The target is the FeS cluster biogenesis domain-containing protein from leotiomyceta, shown here as a sequence that may be one domain of it.

Target sequence: MTITPRASRRLSEITRKDNKPKTCLRISVESGGCHGFQYLMSLTSTDKVSREEDTLFEADDGTEAKVVLDEPSLELLKGSKVDYTMELIGSQFKIVDNPLATSSCGCGTSFDIKA
Starting binder, which serves as the first template: GPPPGMYPEYKEGNTRVYRWYNNSPLFRLKRRVMRRLRRIQRRLLRRARGSKKLVRLIYMLFFRLKKQVNKIFAALAQ

Predicted starting complex, target first:
Amino acid sequence: MTITPRASRRLSEITRKDNKPKTCLRISVESGGCHGFQYLMSLTSTDKVSREEDTLFEADDGTEAKVVLDEPSLELLKGSKVDYTMELIGSQFKIVDNPLATSSCGCGTSFDIKA
Amino acid sequence: GPPPGMYPEYKEGNTRVYRWYNNSPLFRLKRRVMRRLRRIQRRLLRRARGSKKLVRLIYMLFFRLKKQVNKIFAALAQ
Repeated sequence: MTITPRASRRLSEITRKDNKPKTCLRISVESGGCHGFQYLMSLTSTDKVSREEDTLFEADDGTEAKVVLDEPSLELLKGSKVDYTMELIGSQFKIVDNPLATSSCGCGTSFDIKA
Repeated sequence: GPPPGMYPEYKEGNTRVYRWYNNSPLFRLKRRVMRRLRRIQRRLLRRARGSKKLVRLIYMLFFRLKKQVNKIFAALAQ
């Protein structure tokens, strides 16, 4: 999984504004919903990273933006990118270019497996 | 930098990837279980080629199973 420049800049901005240097973005996958799986995004601390379950991703662009996934979620997200978009109705982190996901997933918050 | 005790494992494009070092017998057993599950899943997916419903069911069931395995081993590690 890779971190786009838009996502890394936004995470750096959040970390700076909150004055919490241990801020990272947790991305998880949950089963269920209208397309089988959902992407869940939350802000957390590197202190809450599990020694047993988690993989840490760090942007190599000077921001040190951090993203954390557990192993089962990472298996479904391998090769994906985490991005940040600004749209007219809102701004959000989202997963793009997921090799396992159907390309017709419209809202960006859920996905089905290519079959 | 990463939290203390994490190791650089590799770099993917402009992203560095880190994992905890853990060589405990419990963690090794967990790794063995996960590798077996991945092997079984791959075999089932090969047999399910051509059925969208079956492929999606296999991914869903093994995702849930791997999540449950993580929970069990996390509880055992406490």

All structures and binding effects described here are computed by models; none has been measured in an experiment.

Problem: A mutant carries three substitutions, Lys11Glu, Thr15Ile and Phe63Leu. In the template, the binder's Lys11, on the first strand, forms a salt bridge with the target's Asp60. Thr15, on the second strand, packs against the target's Thr2, Ile3 and Phe57 and hydrogen-bonds to the backbone of Ile3. Phe63, on the second helix, sits among the target's Val29, Glu30, Ser31, Phe37, Pro72 and Leu76. Please excuse the basic question, but what do these substitutions do to affinity for the target?

Solution: They are predicted to leave it about where it was, so the template stays. Glu11 has no lasting contact with the target, probably because it and Asp60 are both negative. Ile15 keeps its packing but loses the hydrogen bond, and Leu63 keeps every neighbor except Ser31.

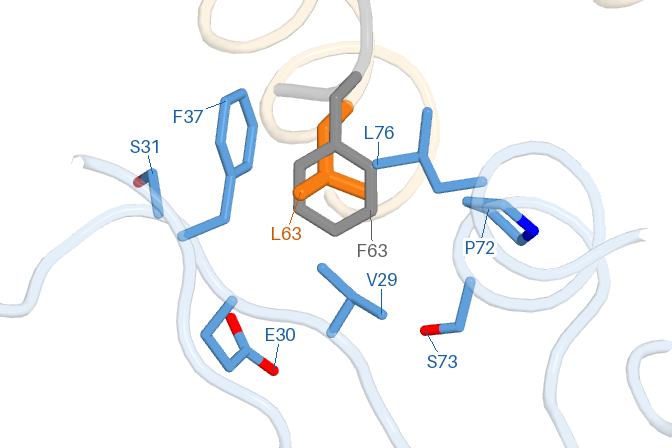
Phe63Leu in close-up, with the old side chain gray, the new one orange and the target's residues, including Val29, Phe37, Pro72 and Leu76, blue. These views use one predicted model apiece and draw its polar contacts as dashes; the description keeps to bonds found in a majority of the models.

Problem: The next mutant combines Arg16Phe, Tyr21Gln and Asn22Asp. Arg16, on the second strand, shares a backbone-to-backbone hydrogen bond with the target's Glu58, while its side chain makes a salt bridge with Asp60. In the loop that follows, Tyr21 has no lasting contact and Asn22 only grazes the target's Glu52. Could these substitutions weaken the interaction with the target?

Solution: Unlikely; predicted binding should stay similar, and the template is unchanged. Phe16 keeps the backbone bond and still lies against Asp60, but it has no charge with which to form a salt bridge. Gln21 touches nothing steadily, and Asp22 just grazes Arg51. The contacts do not explain why losing the bridge costs so little here.

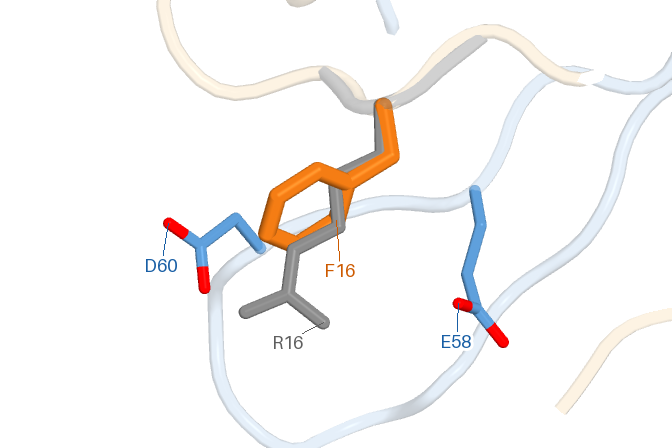
Arg16Phe beside the target's Glu58 and Asp60.

Problem: This mutant has Gly5Pro, Met60Lys and Arg64Phe. Gly5, in the first loop, has no lasting contact. On the second helix, Met60 packs against the target's Ser31, Gly36 and Phe37, and Arg64 hydrogen-bonds to Ser31. Will the target be bound less tightly after these substitutions?

Solution: No, about equally tightly, according to the prediction, so the template stands. Pro5 remains out of contact. Lys60 hydrogen-bonds to Ser31 and to the backbone of Gly36 while still packing against Phe37. Phe64 loses its hold on the target. Perhaps the polar contacts gained at position 60 make up for the one lost at 64.

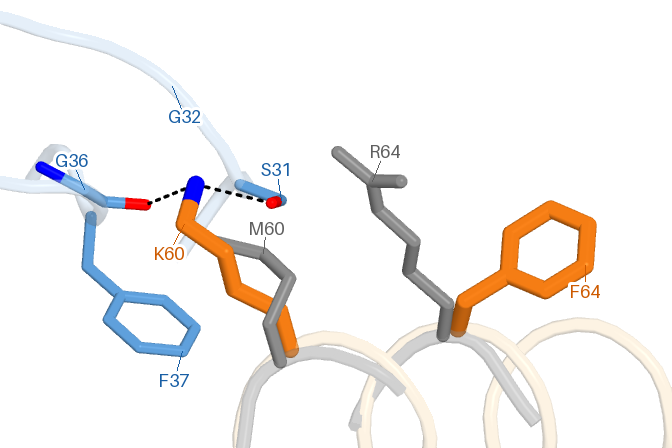
Met60Lys and Arg64Phe near the target's Ser31, Gly36 and Phe37.

Problem: Two substitutions come together here, Asn14Asp and Arg64Tyr. Asn14, in the loop between the first two strands, shares a backbone-to-backbone hydrogen bond with the target's Asp60. Arg64 hydrogen-bonds to Ser31, as before. I'd welcome your opinion on whether this pair pushes the affinity of the binder up or down.

Solution: Down, the model predicts, and the template is kept. Asp14 retains the backbone bond, but Tyr64 makes no lasting contact. One plausible reason is that Asp14 brings a negative charge near the target's own Asp60. The pair was tried only together, so the blame cannot be assigned.

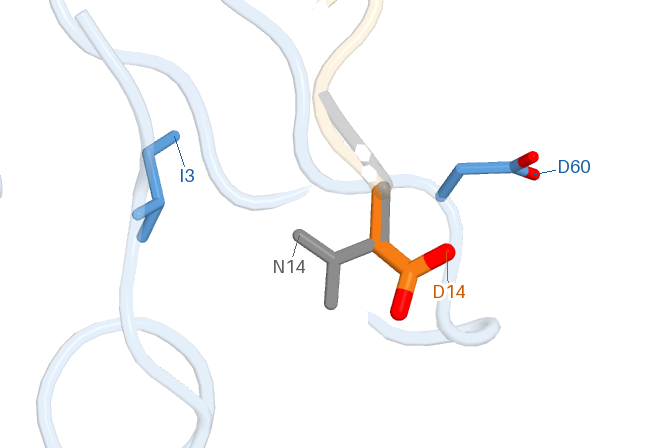
Asn14Asp, drawn with the target's Ile3 and Asp60.

Problem: Another mutant brings in Arg31Ala, Val55Ala and Tyr59Phe. Arg31, on the first helix, has no lasting contact. On the second helix, Val55 packs against the target's Ala115, and Tyr59 against Leu76, Leu100 and Ile113. Do these substitutions disrupt the binder's association with the target?

Solution: Yes, the predicted association is disrupted, and the template does not change. Ala31 still touches nothing, Ala55 only skims Ala115, and Phe59 keeps Ile113 but lets go of Leu76 and Leu100. Alanine is smaller than valine and probably fills less of the space by Ala115, though the share of each substitution is unknown.

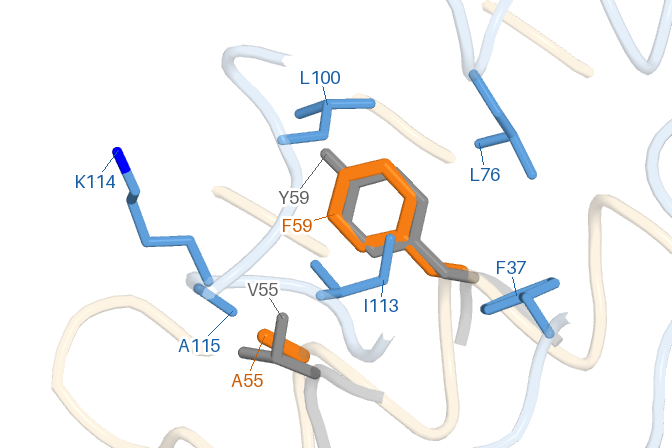
Val55Ala and Tyr59Phe around the target's Leu76, Leu100, Ile113 and Ala115.

Problem: At the very start of the binder, a mutant has Gly1Ser and Pro2Trp. Gly1 uses its backbone to hydrogen-bond to the target's Glu64, and Pro2 lies lightly against Leu56 and Glu58. Please excuse the basic question, but what does this pair do to affinity for the target?

Solution: It leaves it roughly alone, as far as the model can tell, and the template stays. Trp2 packs against the target's Thr46, Leu56 and Lys66, a wider reach that fits its large aromatic ring. Against that, Ser1 loses the bond to Glu64 and the neighboring Pro3 comes away from Thr46, so gains and losses may cancel.

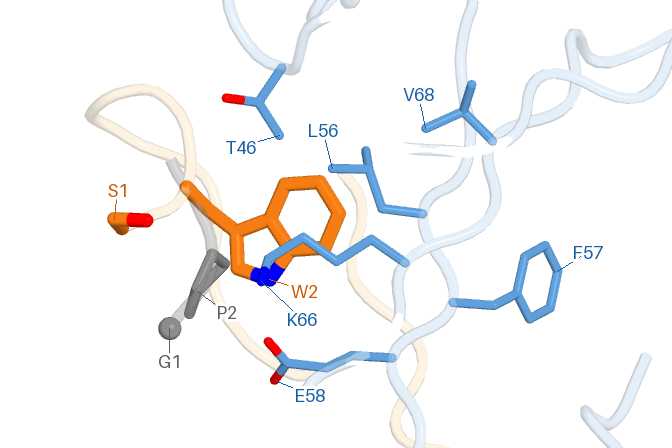
Gly1Ser and Pro2Trp among the target's Thr46, Leu56, Glu58 and Lys66.

Problem: The substitutions now are Tyr21Asp, Lys67Ser and Ala77Asn. Tyr21 has no lasting contact. Lys67, on the second helix, forms a salt bridge with the target's Asp70, hydrogen-bonds to the backbone of Val29 and packs against Pro72. Ala77, near the end of that helix, rests on Glu52. Could these substitutions weaken the interaction with the target?

Solution: Unlikely; the modelled affinity stays similar, and so does the template. Asp21 is still out of contact. Ser67, short and uncharged, merely brushes Pro72. Asn77 keeps its packing and adds a hydrogen bond to Glu52, which may offset part of the loss.

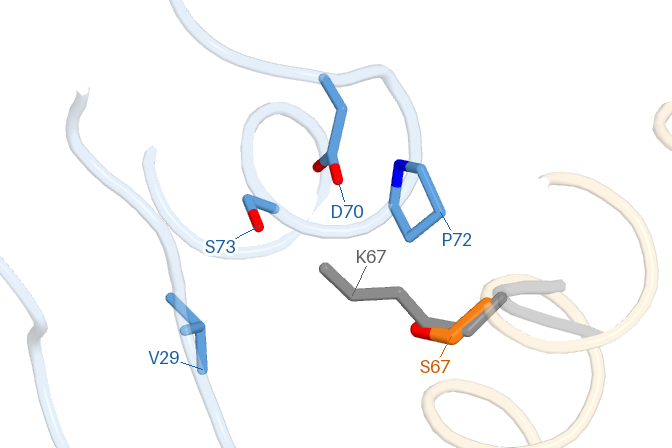
Lys67Ser, shown with the target's Val29, Asp70, Pro72 and Ser73.

Problem: Three lysines change in this mutant: Lys11Glu, Lys52Glu and Lys66Ile. Lys11 bridges to the target's Asp60. Lys52, on the second helix, packs against Ala115. Lys66, on the same helix, packs against Pro72 and forms a salt bridge with Glu75. Will the target be bound less tightly after these substitutions?

Solution: Yes, less tightly, by prediction, and the template is retained. Glu11 has no lasting contact, Glu52 still packs against Ala115, and Ile66 keeps only Pro72. All three substitutions remove positive charge from a binder that faces several acidic target residues, which probably hurts. Lys11Glu appeared earlier without a visible cost, but in different company.

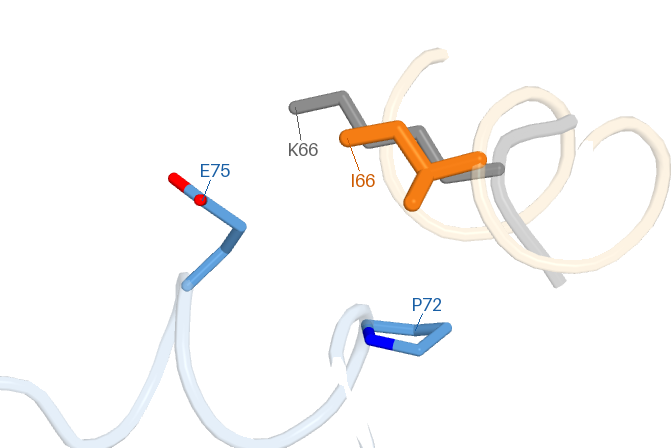
Lys66Ile next to the target's Pro72 and Glu75.

Problem: Two loop residues change here, Met6Phe and Trp20Ser. Met6 packs against the target's Leu56. Trp20, just after the second strand, packs against Val49, Ser50 and Arg51 and hydrogen-bonds to the backbone of Ser50. I'd welcome your opinion on whether this pair pushes the affinity of the binder up or down.

Solution: Up, the model predicts, and this mutant becomes the new template, with Phe6 and Ser20 carried forward. Phe6 now packs against Val49 and Arg51, while Ser20 hydrogen-bonds to Arg51. The aromatic ring at position 6 probably covers some of the surface that Trp20 gives up. The two substitutions were not tried apart.

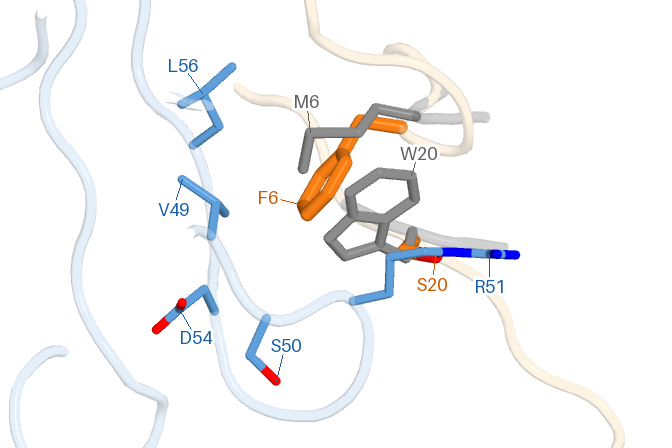
Met6Phe and Trp20Ser around the target's Val49, Ser50, Arg51 and Leu56.

Problem: On this template, a mutant adds Pro3Leu, Phe27Met and Phe63Leu. Pro3, in the first loop, packs against the target's Thr46. Phe27, on the first helix, lies on Glu52. Phe63 sits among Val29, Glu30, Ser31, Phe37, Pro72 and Leu76. Do these substitutions disrupt the binder's association with the target?

Solution: No, association is predicted to be promoted, and all three join the template. Leu3 holds Thr46 and adds Val49, Met27 stays on Glu52, and Leu63 keeps all its neighbors but Ser31. The extra nonpolar contact between Leu3 and Val49 is a likely contributor, though the gain belongs to the set.

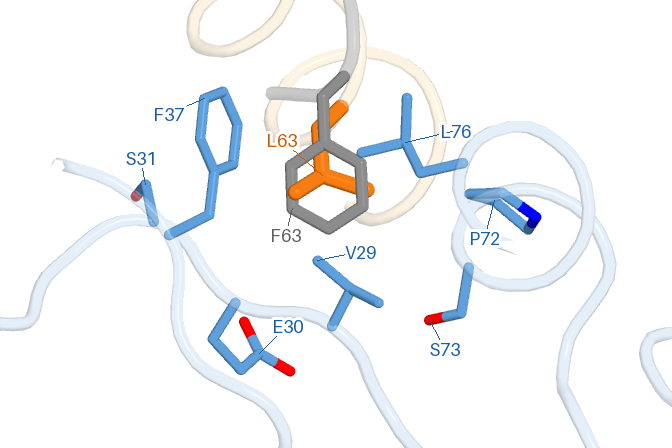
Phe63Leu in the newer template, with the target's Val29, Phe37, Pro72 and Leu76 among the residues drawn.

Problem: The binder's strands change next, through Glu12Tyr, Asn14Val and Tyr18Leu. Glu12 hydrogen-bonds to the backbone of the target's Met1 and packs against Met1 and Thr2. Asn14 and Tyr18 share backbone-to-backbone hydrogen bonds with Asp60 and Leu56. Please excuse the basic question, but what do these substitutions do to affinity for the target?

Solution: They are expected to reduce it, so the template stays. Tyr12 scarcely reaches Thr2, Val14 has only light contacts around Asp60, and Leu18 has none that last. Arg16 also loses its salt bridge with Asp60. Losing so many polar contacts along one edge probably explains the drop, but not which substitution starts it.

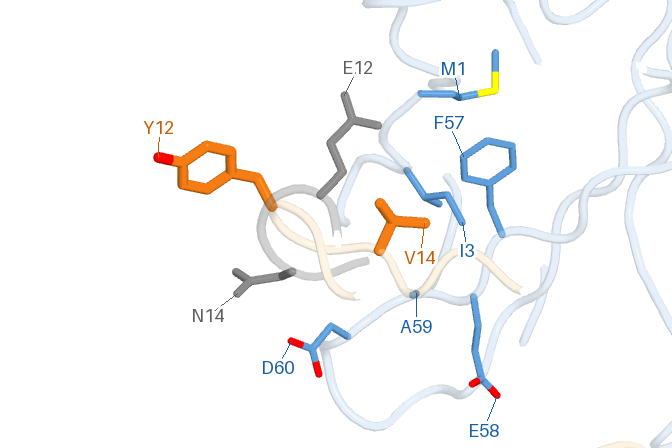
Glu12Tyr and Asn14Val, with the old binder laid onto the new pose and the target's Met1, Ile3, Glu58 and Asp60 among the residues drawn.

Problem: This mutant contains Leu3Arg, Lys30Tyr and Arg38His. Leu3 packs against the target's Thr46 and Val49. On the first helix, Lys30 hydrogen-bonds to the backbone of Glu52, and Arg38 forms salt bridges with Glu71 and Glu75. Could these substitutions weaken the interaction with the target?

Solution: Yes, they likely weaken it, by the model's estimate, and the template is unchanged. Arg3 hydrogen-bonds to the backbones of Thr46 and Val49, and Tyr30 packs against Glu53 instead of bonding to Glu52. His38 makes no lasting contact. Histidine is shorter than arginine and mostly uncharged at neutral pH, which probably accounts for the lost bridges.

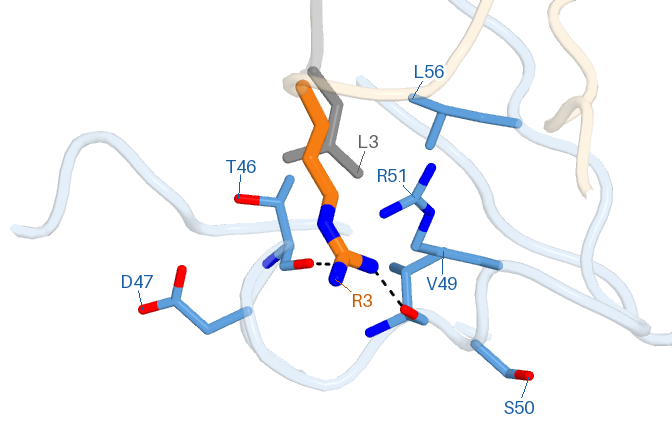
Leu3Arg near the target's Thr46, Val49, Ser50 and Arg51.

Problem: Here Ser20Glu is paired with Arg56Phe. Ser20 hydrogen-bonds to the target's Arg51. Arg56, on the second helix, packs against Phe37 and forms a salt bridge with Asp112. Will the target be bound less tightly after these substitutions?

Solution: Yes, far less tightly, according to the prediction, and the template stays. Glu20 still packs against Arg51 but lies close to Glu52, a like charge. Phe56 packs against Gly36 and Phe37 but cannot bridge to Asp112, and Lys52 loses its own bridge there too. Unfavorable charge changes at both sites probably contribute.

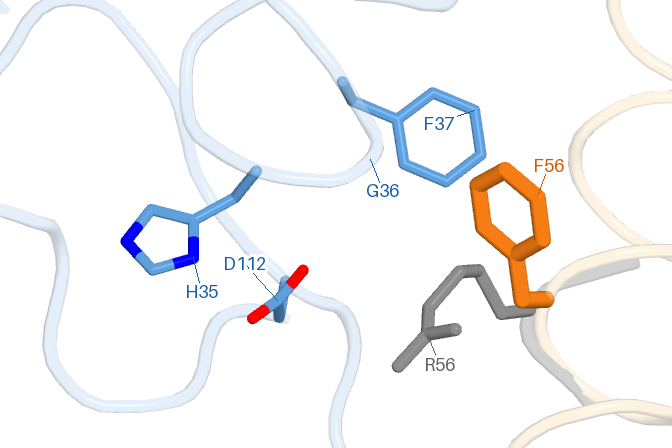
Arg56Phe with the target's Gly36, Phe37 and Asp112.

Problem: The pair this time is Glu12Ile and Lys67Glu. Glu12 hydrogen-bonds to the backbone of the target's Met1. In the current template, Lys67 forms salt bridges with Glu30 and Asp70 and hydrogen-bonds to Ser28, Ser73 and the backbone of Val29. I'd welcome your opinion on whether this pair pushes the affinity of the binder up or down.

Solution: Down, in the model's view, so nothing is carried forward. Ile12 packs only against Thr2. Glu67 still touches Pro72 but now sits close to Asp70, where two negative charges probably repel each other.

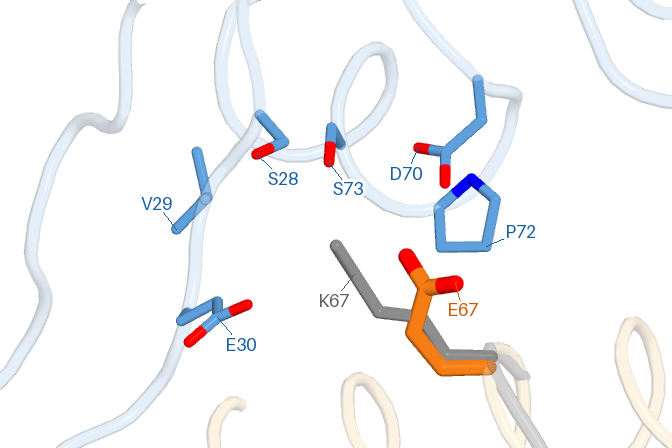
Lys67Glu among the target's Glu30, Asp70, Pro72 and Ser73.

Problem: A further mutant has Pro2Trp, Glu12Val and Arg16Lys. Pro2 packs against the target's Leu56, and Glu12 hydrogen-bonds to the backbone of Met1. Arg16 shares its backbone bond with Glu58 and bridges to Asp60. Do these substitutions disrupt the binder's association with the target?

Solution: Yes, the predicted association is disrupted, and the template holds. Trp2 gains contacts with Glu58 and Lys66, and Lys16 keeps everything Arg16 had. Val12 packs only against Thr2. The visible loss is therefore at position 12, where valine's side chain cannot hydrogen-bond, although the other two may matter in ways the contacts do not show.

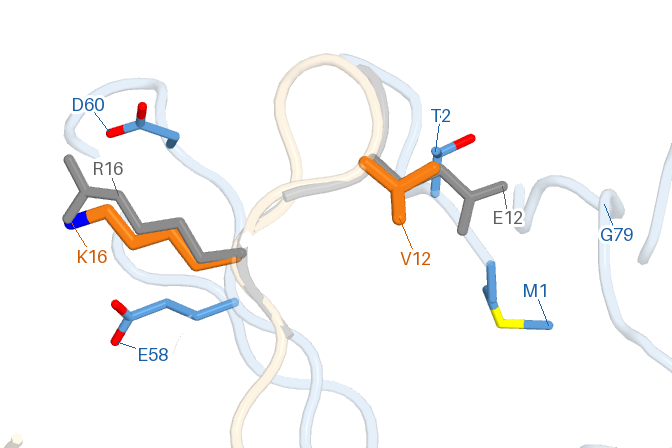
Glu12Val and Arg16Lys near the target's Met1, Thr2, Glu58 and Asp60.

Problem: The substitutions are now Val17Trp, Lys30Phe and Met60Gln. Val17, on the second strand, packs against the target's Phe57. Lys30 hydrogen-bonds to the backbone of Glu52, and Met60 packs against Ser31, Gly36 and Phe37. Please excuse the basic question, but what do these substitutions do to affinity for the target?

Solution: They are predicted to reduce it, and the template stays. Trp17 reaches Leu74 as well as Phe57. Gln60 hydrogen-bonds to the backbone of Gly36 but lets go of Ser31. Phe30 only grazes Glu52, probably because its side chain cannot hydrogen-bond as lysine's does.

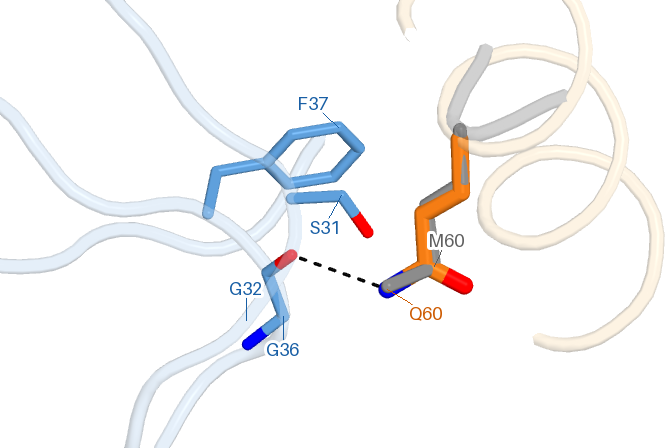
Met60Gln beside the target's Ser31, Gly36 and Phe37.

The overall best is therefore the template carrying Pro3Leu, Met6Phe, Trp20Ser, Phe27Met and Phe63Leu. It is predicted to bind far more tightly than the starting binder.

Final binder sequence: GPLPGFYPEYKEGNTRVYRSYNNSPLMRLKRRVMRRLRRIQRRLLRRARGSKKLVRLIYMLFLRLKKQVNKIFAALAQ

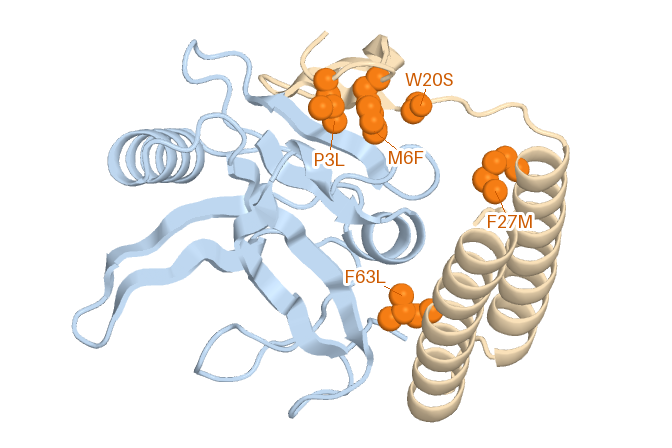
The whole final complex, with the target pale blue, the binder pale orange and the side chains that differ from the start shown as orange spheres.

What does this target want from a binder? The predictions favor nonpolar side chains in the first loop, with leucine at 3 and phenylalanine at 6 facing Thr46, Val49 and Leu56, and a small polar residue at 20 beside Arg51. Leucine serves well at 63, among Val29, Phe37, Pro72 and Leu76.

Around these, the target is rich in acid. The predictions favor positive side chains at 38, 56, 66 and 67, facing Glu71, Glu75, Asp112 and Asp70, and a lysine at 30 for the backbone of Glu52. Position 67 tolerates serine in one combination, whereas glutamate there comes with a loss. Positions 11 and 16 also bridge to Asp60, but the evidence that they need their charge is mixed.

Glu12 is the acidic exception: every mutant that replaces it is predicted to bind less well, though always with other substitutions present. The strand around 14, 16 and 18 is best left able to keep its backbone bonds. Above all, avoid placing new negative charge opposite the target's acids, or trading a bridging or hydrogen-bonding side chain for one that can do neither.